Interviewer: The target is a carrier domain-containing protein from Alphaproteobacteria: MASDKGEAEITAWCVAHLAKGLRRPAEKIDPQAKFTRLGVDSAMAVYLVAELEEWLGRELAPELAFEYPTIATLARHLAGEPD

The starting antibody Fv, numbered sequentially along each chain: VH: EVQLQQSGPELVKPGASVKMSCKASGYTFTKNKMHWVKQKPGQGLEWIGYINIYKDETKYNEKFKGKATLTSDKSSSTAYMELSSLTSEDSAVYYCARLRFRYYWGQGTLVTVSA VL: DIVMTQSPATLSVTPGDRVSLSCRASQSLRAYVHWYRQKSHESPRLLIKYARFLKSGIPSRFSGSGSGSDFTLSINSVEPEDVGVYYCQNANYSQNTFGSGTKLEIK

Backbone model:
């Protein structure tokens, strides 16, 4: 089955996840900002995708956070057809 | 509680083919890849390839192109590997495995190629 | 085509020893490396994913570190049950090669 998660839900999840990891209020996590501007390093980006795999229940391409380098673009991609 | 149950051991003659199975449960089979790995007695792990069940696509290690063929049956949540033109070099344990999400390895299928 | 080089090939230790197993990739993998242990007559078992993330249920004496091309699995106090062969694996997309393994023995 395709994912039950929509773009808005994935965005909110990513915001909450990065807020925790960056020790920032969720309101300060701009979904349109590039991960590098948010202070997300390569290891944190890998971890984000790994946690998304677990939450979405399907394997994700390991390069996703680098191909879609904002929460907004990543969430839009993930709400579409699985890779 | 992922489980991968592989078919039993095979004793086969050189030149023949063998097809083994891997029945999956405990995760969404149709949205994930199934990997296959070879291990000759006393040796390391060799990645053979995967089948992406969702896209119905396969990817093979170049060494195994022409040797291994990966297929699946979505309705039974079962992945298959067929090995062709068997030689003694194909004698090994073959694992199906989840190598990314929901990591798990089947118990292995022993293939013995003997005249 | 990424080669995963493990060292040492064999490591003989006494229970309680601190050990480190090395894995080097022929090109950068960022954090896309997994570690497995295979005990005799068993299937491999995942210990560490993404270089440093300990799989649930694995004892805390195991840890992983590294990024880029150099990775280390550490056991801070080896126990007899830790004998087996340890493999690192390239977890990068479309290339899933394994290292040659490090055999851990109790002397």
């Amino acid at each position: 089955m395709a994912s039950d998660k929509g773009e808005a839900e994935i965005t909110a999840w990513c915001v909450a996840h990065l807020a925790k990891g960056l020790r920032r209020p969720a309101e300060k996590i701009d979904p349109q900002a590039k991960f590098t501007r948010l202070g997300v390093d390569s290891a944190m980006a890998v971890y984000l995708v790994a946690e998304l795999e677990e939450w979405l229940g399907r394997e994700l391409a390991p390069e996703l956070a680098f191909e879609y380098p904002t929460i907004a673009t990543l969430a839009r991609h993930l709400a579409g057809e699985p890779d | 509680e992922v489980q991968l149950q592989q078919s039993g051991p095979e004793l086969v003659k050189p030149g023949a083919s063998v097809k083994m199975s891997c029945k999956a449960s405990g995760y969404t089979f149709t949205k994930n890849k199934m990997h296959w790995v070879k291990q000759k007695p006393g040796q390391g792990l060799e990645w053979i390839g995967y089948i992406n069940i969702y896209k119905d696509e396969t990817k093979y290690n170049e060494k195994f192109k022409g040797k291994a063929t990966l297929t699946s049956d979505k309705s039974s949540s079962t992945a298959y590997m067929e090995l062709s033109s068997l030689t003694s070099e194909d004698s090994a344990v073959y694992y199906c495995a989840r190598l990314r999400f929901r990591y798990y390895w089947g118990q292995g299928t022993l293939v013995t190629v003997s005249a | 085509d990424i080669v995963m080089t493990q060292s040492p090939a064999t490591l003989s230790v006494t229970p309680g020893d601190r050990v480190s197993l090395s894995c080097r990739a022929s090109q950068s993998l960022r954090a896309y490396v997994h570690w497995y242990r295979q005990k005799s007559h068993e299937s491999p078992r995942l210990l560490i994913k993404y270089a440093r993330f300990l799989k649930s249920g694995i004892p805390s004496r195991f840890s992983g570190s590294g990024s880029g091309s150099d990775f280390t699995l550490s056991i801070n106090s080896v126990e007899p049950e830790d004998v087996g062969v340890y493999y690192c694996q390239n977890a990068n997309y479309s290339q899933n090669t394994f290292g040659s393994g490090t055999k851990l023995e109790i002397k």

Designer: Every structure and binding outcome here is computed, and none is measured.

Interviewer: Heavy Y54 rests against target P82, and light Y50 against target V46 and A50. Summarise the binding consequence of heavy Y54H + light Y50K.

Designer: Reduced predicted binding, with no reliable pose. Lysine may suit that nonpolar helix surface poorly, but either substitution could be responsible.

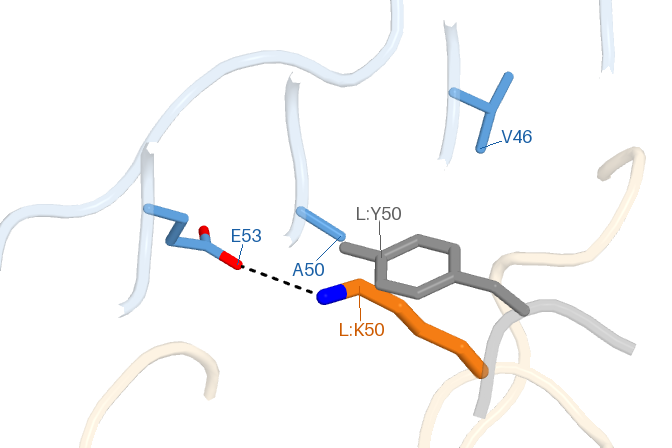
Light Y50K beside target V46, A50 and E53, with the old side chain gray, the new one orange and the target blue. These views use one predicted model apiece and draw its polar contacts as dashes; the discussion ignores those that don't recur across predictions.

Interviewer: Heavy F101, in CDR-H3, lies across target E53, E54 and G57 through E59, while light N92 grazes target E63. Suppose heavy F101E + light N92V were introduced?

Designer: Predicted binding weakens, and the placement becomes uncertain. A glutamate among target glutamates plausibly brings repulsion, though the valine may contribute.

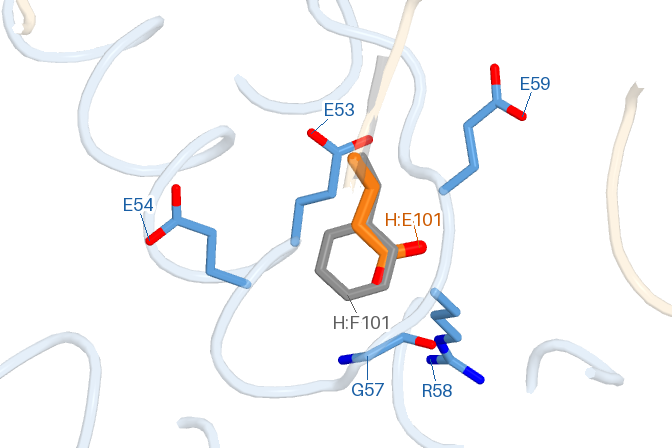
Heavy F101E with target E53, E54 and E59.

Interviewer: Light R30 touches target F66. If the incumbent, still the starting design, acquires light R30I + Y50H, which way does binding move?

Designer: Probably nowhere; the prediction stays flat, so the incumbent remains. Light I30 meets target S42 and F66, and light H50 meets target Y47 and A50. Light Y32 and Y93 lose interactions with target P62, perhaps offsetting any gain.

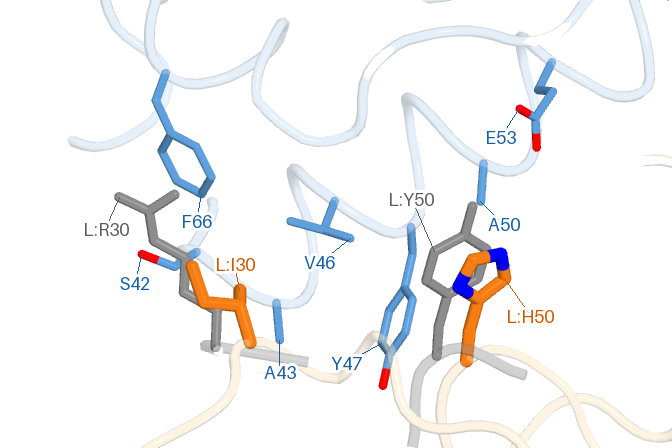
Light R30I + Y50H with target S42, Y47, A50 and F66.

Interviewer: Heavy K31 brushes target S3 and E59. Heavy R100 salt-bridges target E53, packs against E59 and P62, and hydrogen-bonds to the L60 backbone. What follows from heavy K31G + Y54K + R100G?

Designer: Weaker predicted binding and no dependable pose. Glycine cannot replace the arginine's charge or reach, making that my main suspect among these substitutions.

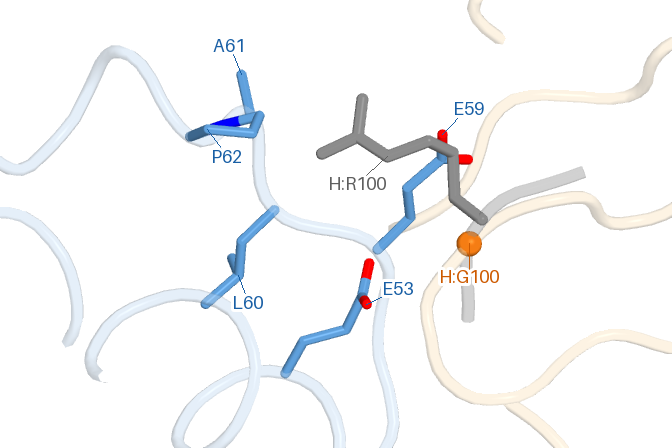
Heavy R100G with target E53, E59, L60 and P62.

Interviewer: Heavy K33 salt-bridges target E59, and light Y93 sits on target P62. What would heavy K33Y + light Y93M do?

Designer: Little to predicted binding, so neither is kept. Both retain packing, but the salt bridge goes. Heavy N32 gains a hydrogen bond to the target backbone at G57, while heavy K55 loses one at D83. These changes may roughly cancel.

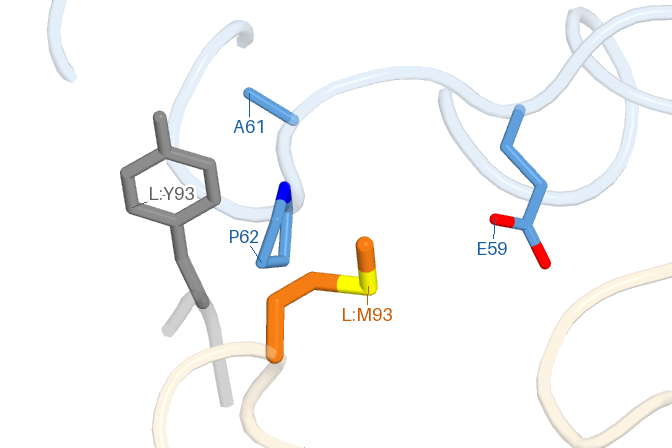
Light Y93M with target E59, A61 and P62.

Interviewer: Back to heavy Y54 on target P82 and light R30 on target F66. Where does binding go with heavy Y54K + light R30M?

Designer: Upward, by prediction, and this candidate becomes the incumbent. Light M30 spans target V46, P62 and F66, while heavy K54 finds no lasting partner and heavy K55 loses its backbone bond. Flexible, nonpolar methionine probably suits that hydrophobic patch, although its effect is not isolated.

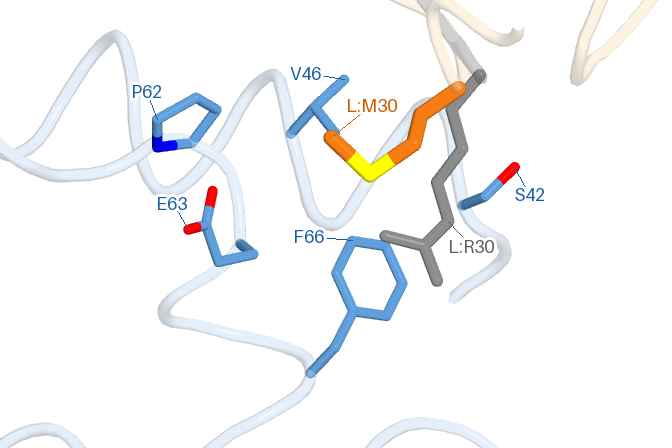
Light R30M with target V46, P62 and F66.

Interviewer: In CDR-L2, light Y50 now contacts target A50, and light F53 contacts target Y47. Summarise the effect of light Y50I + F53V.

Designer: Reduced predicted binding, without a convincing pose. The smaller, branched side chains may cover the helix less well than rings do.

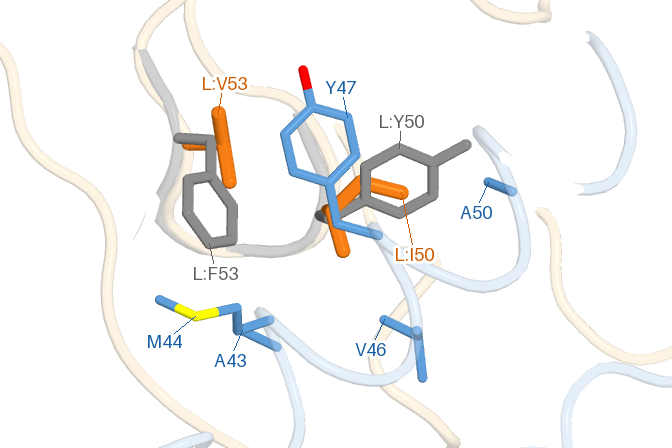
Light Y50I + F53V, laid onto the earlier design's pose, with target V46, Y47 and A50.

Interviewer: Light A31 only skims target V46, as light Y93 does target A61. Suppose we introduce light A31R + Y93F?

Designer: Binding is expected to weaken greatly, and no trustworthy pose emerges. Arginine may be too bulky and charged beside target V46, but such slight contacts explain little.

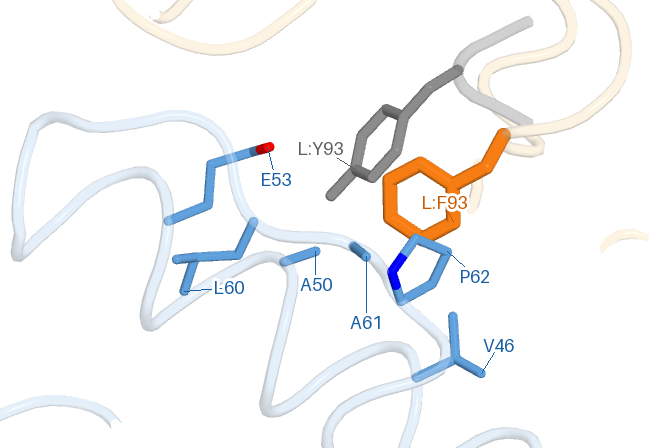
Light Y93F with target L60, A61 and P62.

Interviewer: Heavy F101 lies on target E53 and E54. Light K49, in the framework, and light R52 have no stable partners. Which direction with heavy F101H + light K49V + light R52W?

Designer: Steeply downward in the prediction, with the pose unresolved. Removing positive charge near an acidic target might hurt, but the contacts do not identify the cause.

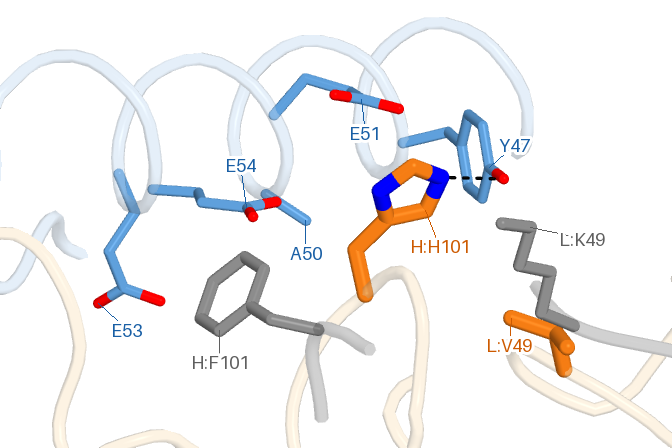
Heavy F101H + light K49V with target Y47, E53 and E54.

Interviewer: With light Y50 on target A50 and light Y93 at the edge of target A61, what comes of light Y50R + Y93L?

Designer: Much weaker predicted binding, again without a settled pose. Candidates with lysine, isoleucine or arginine at light 50 all decline, while the one with histidine holds level. That suggests a preference for a ring, though each carries another substitution.

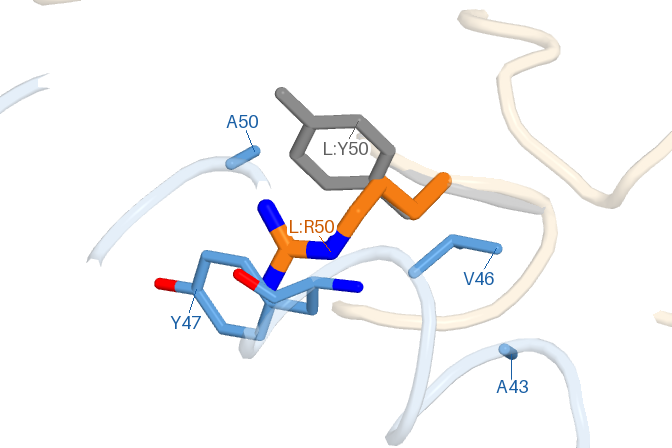
Light Y50R, laid onto the earlier design's pose, with target V46, Y47 and A50.

Interviewer: Light Y32 covers target V46 and P62, and light S94, in CDR-L3, has no steady contact. What would light Y32I + S94R do?

Designer: It is predicted to improve binding, giving a new incumbent. The pose shifts: light I32 keeps both nonpolar contacts, while light R94 and heavy K55 form salt bridges to target E59. Added charge pairing probably helps, and the smaller isoleucine may permit the movement.

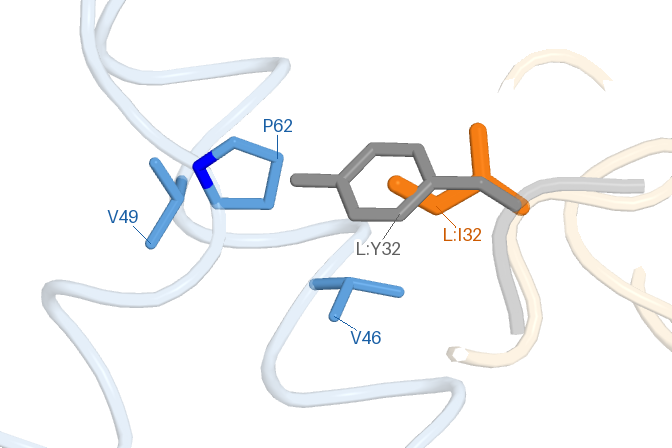
Light Y32I with target V46, V49 and P62.

Interviewer: Heavy K33 pairs with target E59, and light M30 contacts target V46, P62, E63 and F66. Light R52 now salt-bridges target D41 and touches A43. Where do heavy K33Y + light M30L + light R52T take binding?

Designer: Far downward, the prediction says. In a shifted pose, heavy Y33 hardly reaches target E59, light L30 keeps only target F66, and light T52 disengages. Heavy K55 also loses its salt bridge. New packing by heavy F101 and light Y50 apparently cannot compensate.

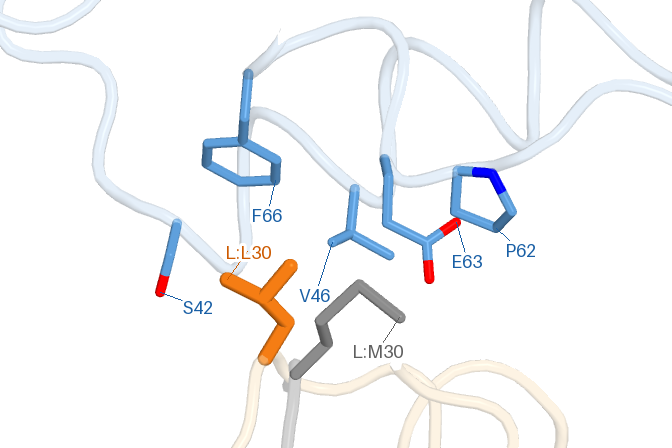
Light M30L with target V46, P62, E63 and F66.

Interviewer: Heavy R100 pairs with target E53, and heavy F101 covers target A50, E53 and E54. Light K49 now packs against and hydrogen-bonds to target Y47. Summarise heavy R100K + heavy F101N + light K49L.

Designer: Enhanced predicted binding, so this becomes the incumbent. Heavy K100 keeps the salt bridge and adds packing on target E53, heavy N101 touches target E54, and light L49 rests on target Y47 without the hydrogen bond. Neutral, polar asparagine may suit the acidic surface, and leucine the aromatic ring, but neither earns separate credit.

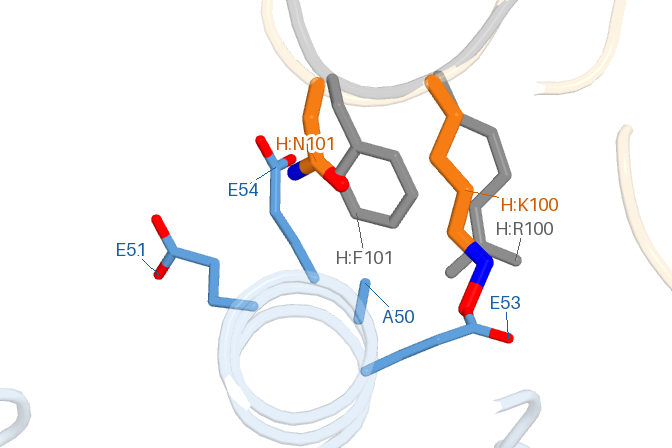
Heavy R100K + F101N with target A50, E53 and E54.

Interviewer: Heavy N32 has no regular partner, while light F53 lies over target A43, M44 and Y47. Suppose heavy N32W + light F53T were introduced?

Designer: Predicted binding falls sharply. Heavy W32 reaches target E53 and E59, but light T53 retains only target Y47. The pose moves, and despite new backbone hydrogen bonds, heavy K55 and light R94 lose their salt bridges. Tryptophan's bulk, the missing phenyl ring, or both could be responsible.

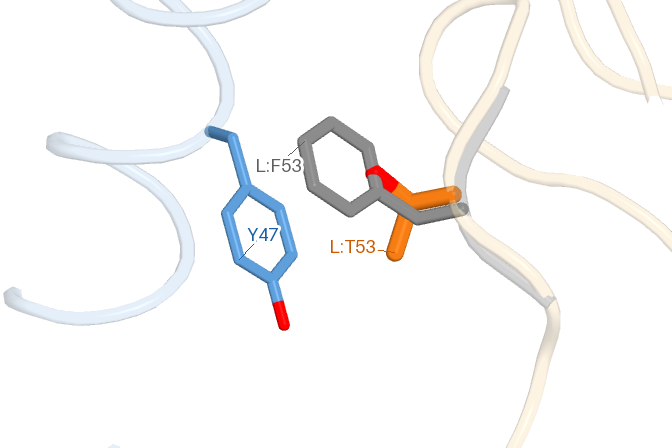
Light F53T beside target Y47, with the old binder laid onto the new pose.

Interviewer: Light A91, like heavy N32, has no steady contact, and heavy K33 still pairs with target E59. Which way with heavy N32W + heavy K33Y + light A91Y?

Designer: A long way down, as modelled. Heavy W32 and Y33 pack on target E59, Y33 also through a backbone hydrogen bond, while light Y91 grazes it. The pose shifts, heavy K33 and K55 no longer supply salt bridges, and light M30 leaves target P62 and E63. Heavy K33Y is tolerated in an earlier candidate, so its cost may depend on the pose or the accompanying substitutions.

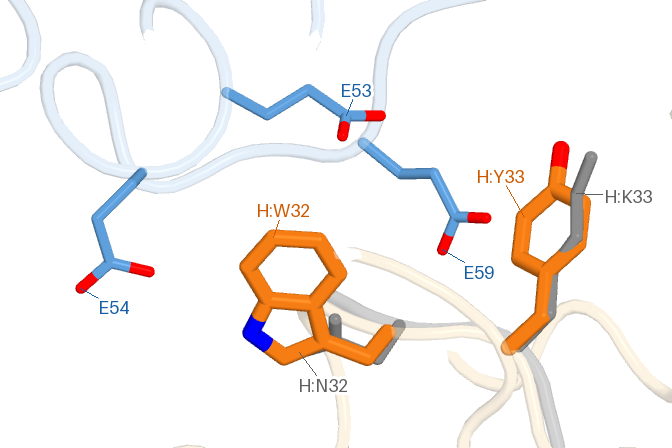
Heavy N32W + K33Y with target E53, E54 and E59, the old binder laid onto the new pose.

Interviewer: Which design is best overall?

Designer: The one carrying heavy Y54K + R100K + F101N and light R30M + Y32I + K49L + S94R. It is predicted to bind far better than the start, with moderate confidence in its interface.

Its sequence is: VH: EVQLQQSGPELVKPGASVKMSCKASGYTFTKNKMHWVKQKPGQGLEWIGYINIKKDETKYNEKFKGKATLTSDKSSSTAYMELSSLTSEDSAVYYCARLKNRYYWGQGTLVTVSA VL: DIVMTQSPATLSVTPGDRVSLSCRASQSLMAIVHWYRQKSHESPRLLILYARFLKSGIPSRFSGSGSGSDFTLSINSVEPEDVGVYYCQNANYRQNTFGSGTKLEIK

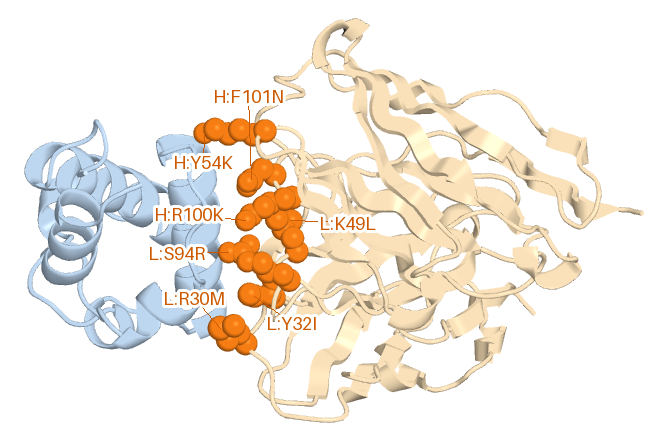
The whole final complex, with the target pale blue, the binder pale orange and side chains that differ from the start as orange spheres.

Interviewer: What does this target want from a binder?

Designer: The predictions favor positive side chains at its acidic sites: heavy K33, heavy K55 and light R94 around target E59, heavy K100 at target E53, heavy R98 at target E54, and light R52 at target D41.

They also favor nonpolar cover on its helices, with light M30 and I32 over the target's V46, P62 and F66 patch, leucine at light 49 against target Y47, and rings at light 50 and 53 along target A43 to A50.

They lean against acid at heavy 101, glycine at heavy 100, positive charge at light 31 or 50, and tryptophan at heavy 32. Since every candidate combines substitutions, these preferences remain inferences.